# A helical minibinder against a DUF4440 domain-containing protein

The starting design was a 94-residue minibinder that lay across strands, loops and a helix of its target, a DUF4440 domain-containing protein from Bacteroidota. The structures and binding effects described here, however plausible, were computed rather than measured.

Target sequence: MSSIILNEQKILDIENQLREAMQKSDVGILDQLLHDDLLFVLSDGEVITKEMDLETHRSGNLVLEEITSSIDSVKQIGENVVVTLSSKIKGKMLEQNFEGNFRYLRVWKMFDGQLKVIAGSCVAI

Starting binder: GEEEDEEVLSEKIEEIKAYATLYLVFLLASNIDEGKDLDSISDEQIDKIVEVVRKKFEKEGVELSEEEYKEIVRKVYKKTRDKFKKIVEIRENR

In silico complex, binder last:
């Protein structure tokens, strides 16, 4: 057993890995980065699960073609790291172009040497 | 029993709402970004969401009519749109 020192650079790197996986719809990497019991709250208060998120990528119904992100804050609280970030996203929703701005909160936690998202929310801005 | 069947259908309806919300959030955020009216999401756009959700859940054995799917998605649209309108209204009143 070893403690992994979580620092801001490691969080920036893992957030970049998540962003790239979303942009490429890489369900395999998304499956590794998202905890099976993840809950995510959307702007209208609806809650989605990991499988629902993976399905939007797997189906091609949501394609995130360009994601430009800026980290707003990183706070380590014990073994958890809370990240807030702002993203401009361009893509296609059901083959219709969209472009929007979003503020995300994600909670990362270490599991057997792997950081996984365990909770989050997304607000349109 | 019948109670368990109703619970399964209720869970599927919640999933339908969640998928519809996920798609609608992106369309509404796009309207905000472009300065478009949140009421301007077209019937055609709504129908595309209905079609995708209906196809997915029919494959999972959900026994809802096409009209019931439309009702669910339109109700989600109204709810989501109204929440976005409140956010915009609050920002403009500051």
């Amino acid at each position: 057993m070893s403690s992994i020192i979580l620092n801001e650079q490691k969080i920036l790197d893992i957030e970049n890995q998540l962003r790239e996986a979303m942009q490429k719809s890489d369900v395999g990497i998304l499956d590794q980065l998202l905890h099976d019991d993840l809950l995510f709250v959307l702007s209208d208060g609806e809650v989605i699960t990991k499988e629902m998120d993976l399905e939007t990528h797997r189906s091609g119904n949501l394609v995130l073609e360009e994601i430009t992100s800026s980290i707003d804050s990183v706070k380590q609280i014990g073994e958890n790291v809370v990240v807030t970030l702002s993203s401009k996203i361009k893509g296609k929703m059901l083959e219709q172009n969209f472009e929007g701005n979003f503020r995300y909160l994600r909670v990362w936690k270490m599991f057997d040497g792997q950081l996984k998202v365990i909770a989050g929310s997304c607000v349109a801005i | 029993g019948e109670e368990e069947d109703e619970e399964v259908l209720s869970e599927k309806i919640e999933e339908i709402k969640a998928y519809a919300t996920l798609y609608l959030v992106f369309l509404l955020a796009s309207n905000i970004d472009e300065g478009k009216d949140l009421d301007s999401i077209s019937d055609e756009q709504i129908d595309k969401i209905v079609e995708v959700v209906r196809k997915k859940f029919e494959k999972e054995g959900v026994e809802l009519s096409e009209e019931e799917y439309k009702e669910i998605v339109r109700k989600v649209y109204k709810k989501t749109r109204d929440k976005f309108k409140k956010i915009v209204e609050i920002r403009e009143n500051r």

Binder helix 1 supplied most of the interface, running from target Met52 past Leu42 and Ile48 to Phe98 and Phe102. Helix 2 met target Leu94 and Gln96, while helix 3 lay against target Ser43, Asp44 and Glu46. Each round made one or more swaps in the running best binder, and these were carried forward only if the prediction improved.

## Along helix 1

The first swap, Phe26Ile, was predicted to be harmless but no help. The binder's phenylalanine had rested on target Leu62, Leu64, Phe98 and Phe102. Isoleucine reached Leu62, Met93 and Phe98, suggesting that this hydrophobic patch did not require an aromatic ring.

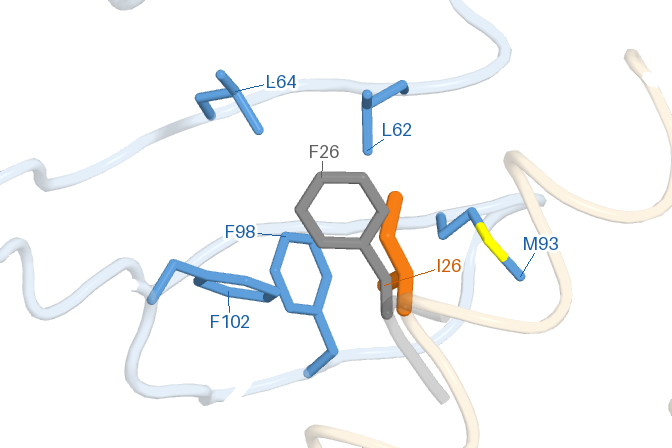
Phe26Ile, with the old side chain gray, the new one orange, and target Leu62, Leu64, Met93, Phe98 and Phe102 blue. The close-ups each come from a single predicted structure, whose polar contacts are dashed; the discussion ignores those that don't recur across predictions.

Glu14His left the modelled interface about as good as before. It removed a negative charge near target Glu46, which histidine only grazed, so the repulsion had probably cost little.

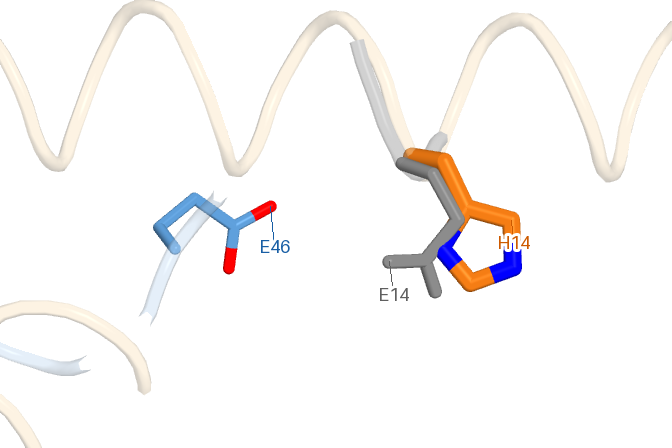
Glu14His beside target Glu46.

Asp33Ser was computed to be neutral. Aspartate had hydrogen-bonded to target Asn101 while lying against the like-charged Glu99. Serine hardly reached either, and the lost bond may have offset the relieved repulsion.

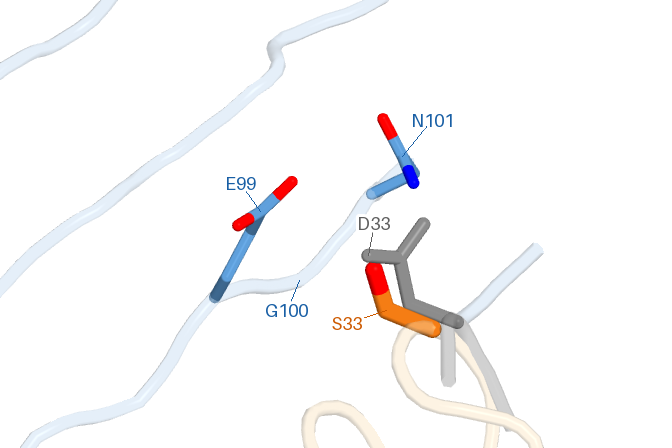
Asp33Ser with target Glu99, Gly100 and Asn101.

With Phe26Pro the modelled interface improved, giving a new running best. Proline touched target Leu62, Met93 and Phe98, just as isoleucine had, so those contacts alone did not explain the gain. Elsewhere, binder Leu22 exchanged target Thr56 for Leu42, binder Ile49 moved from target Leu94 to Met93, and binder Lys79 gained contact with target Asp44. Proline can bend a helix and may have reseated the binder.

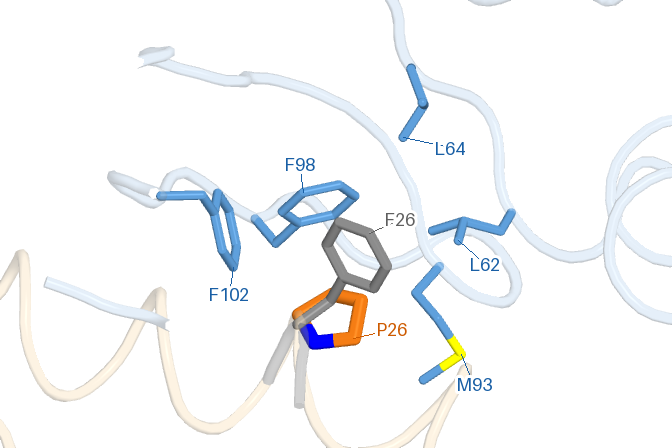
Phe26Pro among target Leu62, Leu64, Met93, Phe98 and Phe102.

## Around target Met93 and the target helix

Ile49Phe was predicted to be harmful. On helix 2, the larger side chain left target Met93 for Leu94. Binder Pro26 also lost Met93, and binder Asp33 drew away from target Glu99, as though the ring had disturbed the neighboring fit.

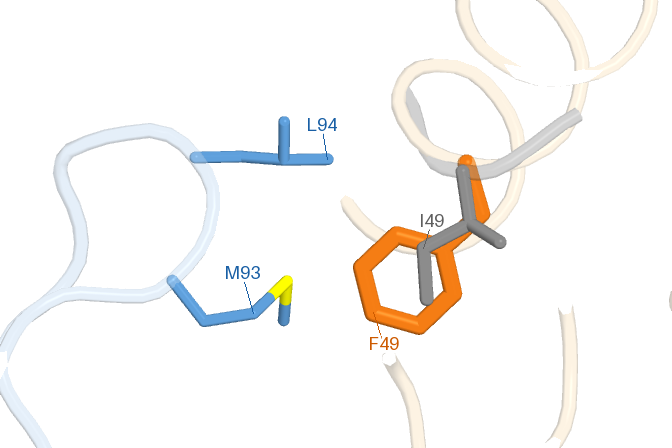
Ile49Phe with target Met93 and Leu94.

The modelled interface deteriorated with Tyr19Asn. From helix 1, tyrosine had covered Met52 and Glu55 on the target helix, whereas the short, polar asparagine found no lasting partner. Binder Leu22 regained target Thr56 and binder Asp33 formed a salt bridge with target Lys88, but these apparently could not replace the ring.

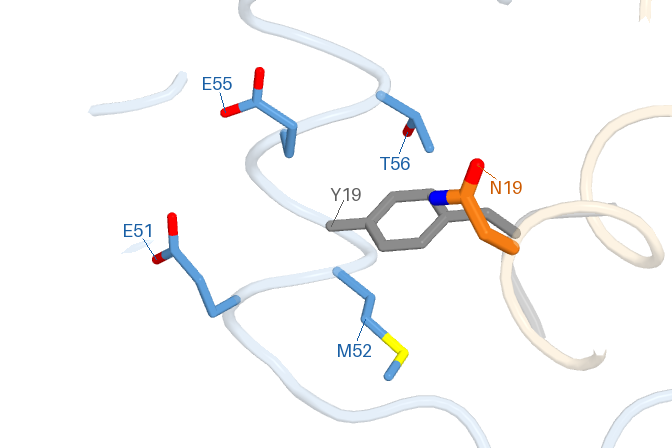
Tyr19Asn facing target Glu51, Met52, Glu55 and Thr56.

Glu14Gln made no appreciable difference to the prediction. Like histidine, glutamine removed the charge and only brushed target Glu46, again suggesting that this repulsion mattered little.

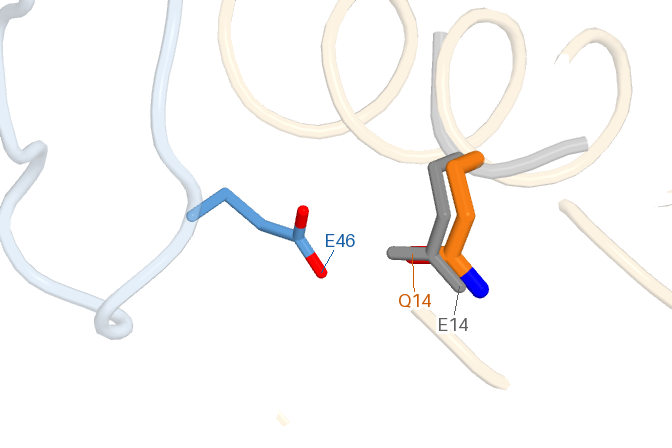
Glu14Gln beside target Glu46.

Gln45Ser/Ile49Trp/Val52Ser was computed to be strongly unfavorable. These helix 2 positions had respectively grazed target Gln96, rested on Met93 and covered Leu94. The variant could not be placed reliably, so its contacts were unknown. Crowding by tryptophan would fit the Ile49Phe result, but no single swap could be blamed.

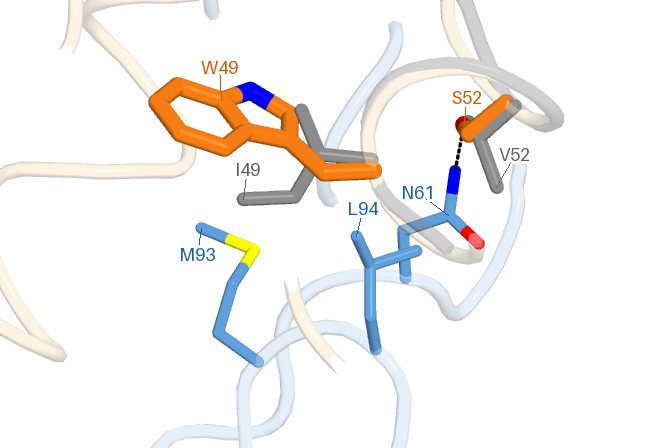
Val52Ser and Ile49Trp with target Asn61, Met93 and Leu94.

## The target's C-terminus and hydrophobic face

Ile32Leu was predicted to be helpful and joined the running best. Isoleucine, late in helix 1, had made no persistent target contact. Leucine just reached the target's terminal Ile125, while binder Asp33 ceased to lie against target Glu99. Such small changes hardly explained the gain, though leucine's greater preference for helices may have contributed.

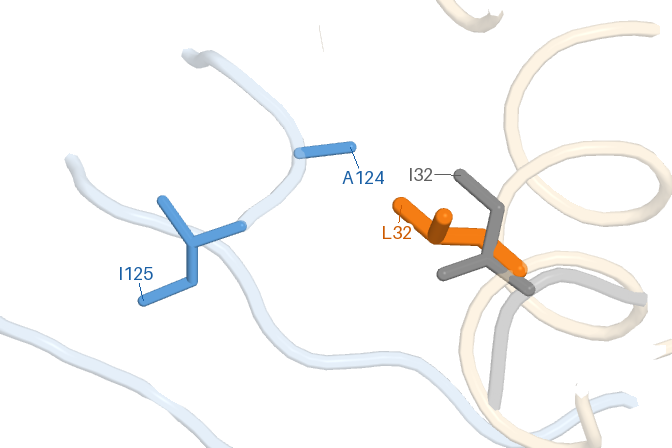
Ile32Leu near target Ala124 and Ile125.

Under Glu15Ile/Leu22Asn/Leu27Ile, the modelled interface deteriorated sharply, and no dependable binding arrangement emerged. Binder Glu15 had touched target Met52, binder Leu22 had sat against target Leu42 and Ile48, and binder Leu27 had met target Met93. Burying a polar amide at position 22 was a plausible cause, but that swap was never tried alone.

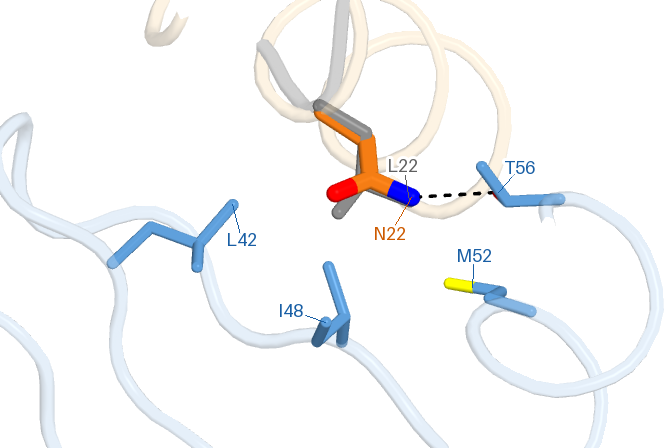
Leu22Asn with target Leu42, Ile48, Met52 and Thr56.

Ala29Ser was computed to be neutral. Both small side chains fitted against target Phe102. The adjacent binder Ser30 still bonded to the backbone of target Glu99, now through its own backbone rather than its side chain.

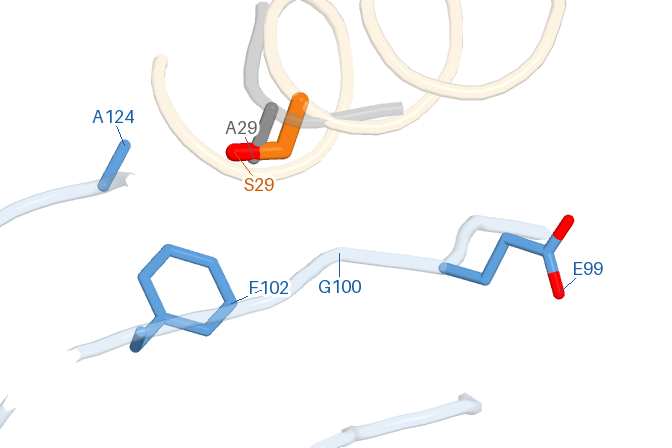
Ala29Ser with target Glu99, Gly100, Phe102 and Ala124.

## The ends of helix 2

Lys56Phe neither improved nor worsened the modelled interface. Lysine had skimmed target Glu55, and phenylalanine settled against it, but binder Tyr19 lost that same partner. New contacts from binder Leu22 to target Met52 and from binder Val52 to target Asn61 brought no net benefit.

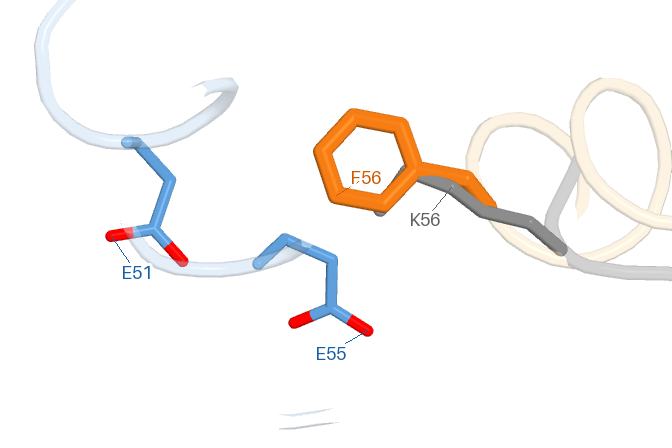
Lys56Phe opposite target Glu51 and Glu55.

Gln45Asn was predicted to be harmless. The shorter amide gave up a hydrogen bond to target Gln96, and binder Pro26 lost touch with target Met93. That bond had come and gone in earlier models and was probably dispensable.

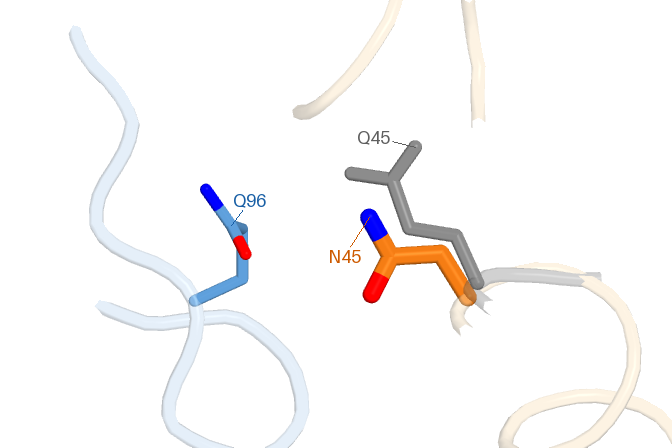
Gln45Asn beside target Gln96.

## The target loops at Asn61 and Asp44

Tyr23Asp/Val76Ala/Lys83Met was computed to be highly unfavorable. Binder Tyr23 had hydrogen-bonded to target Asn61 and lain against Thr56, Asn61 and Met93. On binder helix 3, Lys83 had leaned on target Asp44, which Val76 only grazed. The variant's placement was too uncertain to show new contacts, and the swaps' effects could not be separated.

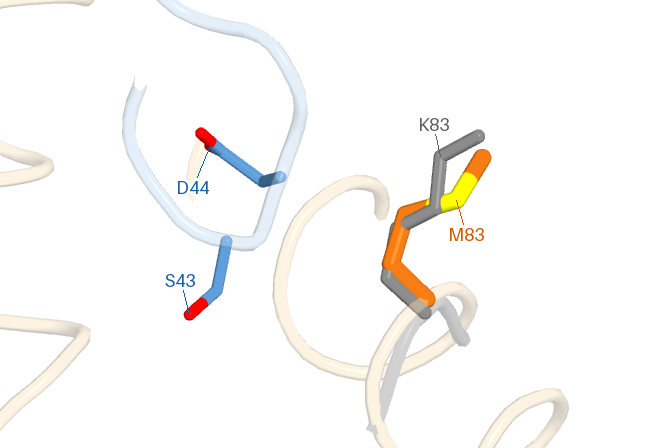
Lys83Met near target Ser43 and Asp44, with the variant laid onto the earlier design's pose.

Tyr23Val, on its own, was predicted to be very harmful. Valine touched target Met93 and Leu94 but lost Thr56 and Asn61, including the hydrogen bond. Binder Pro26 also parted from target Leu62, and binder Ile49 from target Met93. Tyrosine's reach and hydroxyl thus seemed to anchor this region, and their loss may have contributed in the preceding round too.

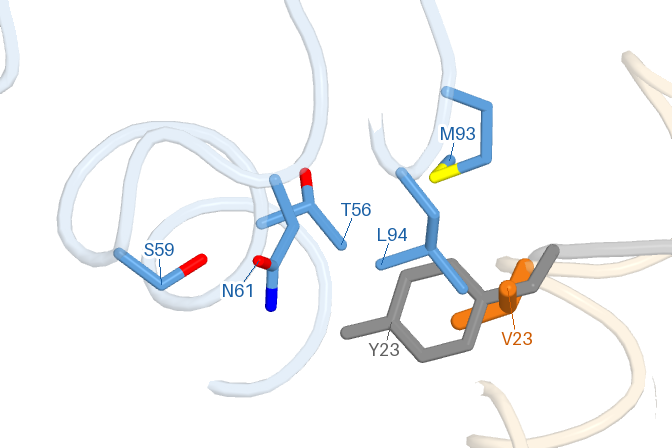
Tyr23Val with target Thr56, Ser59, Asn61, Met93 and Leu94.

With Lys83Arg the modelled interface held steady. Arginine lay against target Asp44 as lysine had, keeping a long, positive side chain beside the acidic loop.

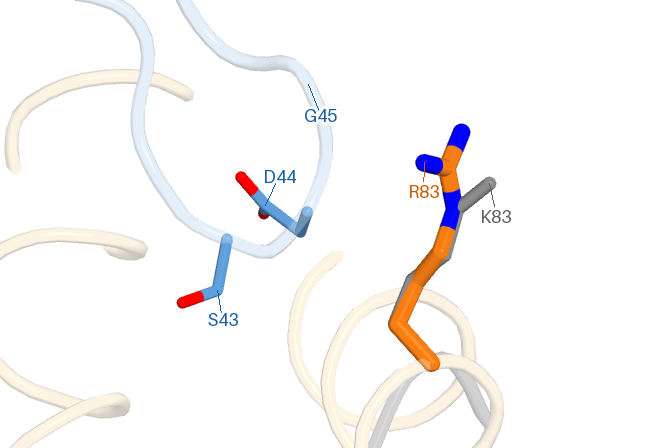
Lys83Arg beside target Ser43, Asp44 and Gly45.

## From target Glu99 across to Met52

Ser30Asp was computed to be unfavorable. Like serine, aspartate touched target Phe98 and bonded to the backbone of Glu99, and it added a bond between the two backbones. The contacts therefore did not explain the setback, although another negative charge near target Glu99 may have been costly.

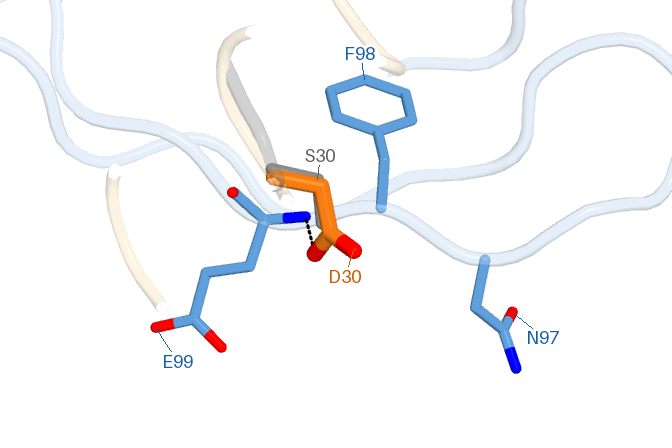
Ser30Asp with target Asn97, Phe98 and Glu99.

Thr21Ser/Val25Glu/Lys83Ala was computed to be favorable, and all three swaps were carried forward. Binder Ser21 kept threonine's hydrogen bond to target Asp44 and its contact with Glu46, but no longer reached Leu42. Where valine had touched target Phe102, binder Glu25 hydrogen-bonded to both the side chain and backbone of target Ser43, despite the like charge of nearby Asp44. Binder Ala83 still met that aspartate, while binder Arg91 lost a bond to the backbone of target Ile125. The new bonds offered a plausible explanation, but the credit belonged to the combination.

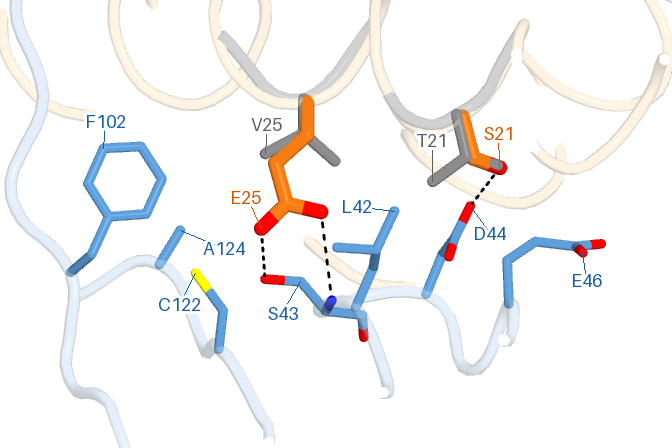
Thr21Ser and Val25Glu with target residues including Leu42, Ser43, Asp44, Glu46 and Phe102.

Glu15Met was predicted to be harmless, without advantage, and was not kept. Methionine rested on target Met52 as glutamate had, suggesting that either long side chain could serve. Binder Arg91 regained its bond to the backbone of target Ile125.

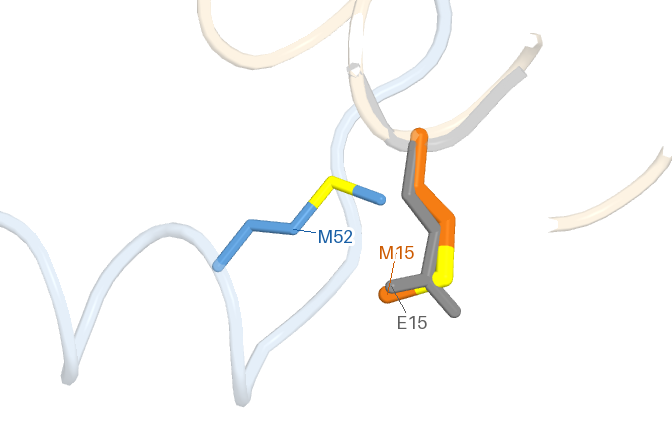
Glu15Met against target Met52.

## The whole interface

The overall best design carried Thr21Ser/Val25Glu/Phe26Pro/Ile32Leu/Lys83Ala. Its interface was modelled with confidence and was predicted to be far better than that of the starting design.

Final binder: GEEEDEEVLSEKIEEIKAYASLYLEPLLASNLDEGKDLDSISDEQIDKIVEVVRKKFEKEGVELSEEEYKEIVRKVYKKTRDAFKKIVEIRENR

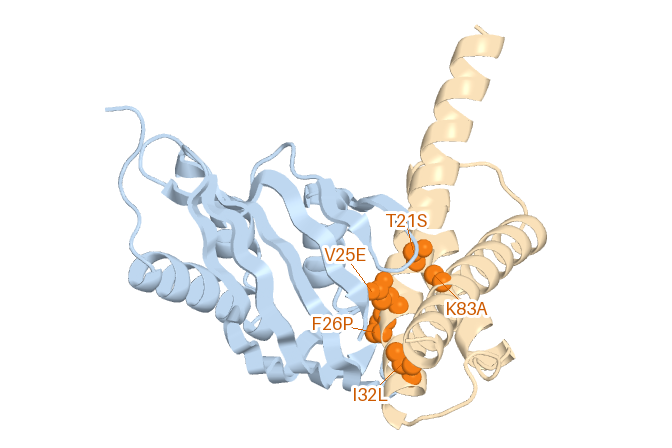
The final complex, with the target pale blue, the binder pale orange and the side chains that differ from the start as orange spheres.

The predictions favored an interface carried by helix 1, with binder Tyr19 covering target Met52 and Glu55, and binder Tyr23 bridging target Asn61 and Met93. At binder position 26, facing target Leu62, Met93 and Phe98, they preferred proline to phenylalanine or isoleucine. They also preferred leucine at position 32, serine over aspartate at 30, and isoleucine over phenylalanine at 49. Binder Ser21, Glu25 and Ala83 were favored as a set around target Ser43 and Asp44. The case for hydrophobic side chains at binder positions 22 and 52 rested only on their contacts and on combined swaps.

Binder positions 14, 15, 29, 33, 45 and 56 tolerated the single swaps tried, and removing the like charges at 14 or 33 brought no predicted gain. The changes to avoid were shortening either interface tyrosine, placing a bulky ring at binder position 49, and adding an acid at binder position 30 beside target Glu99.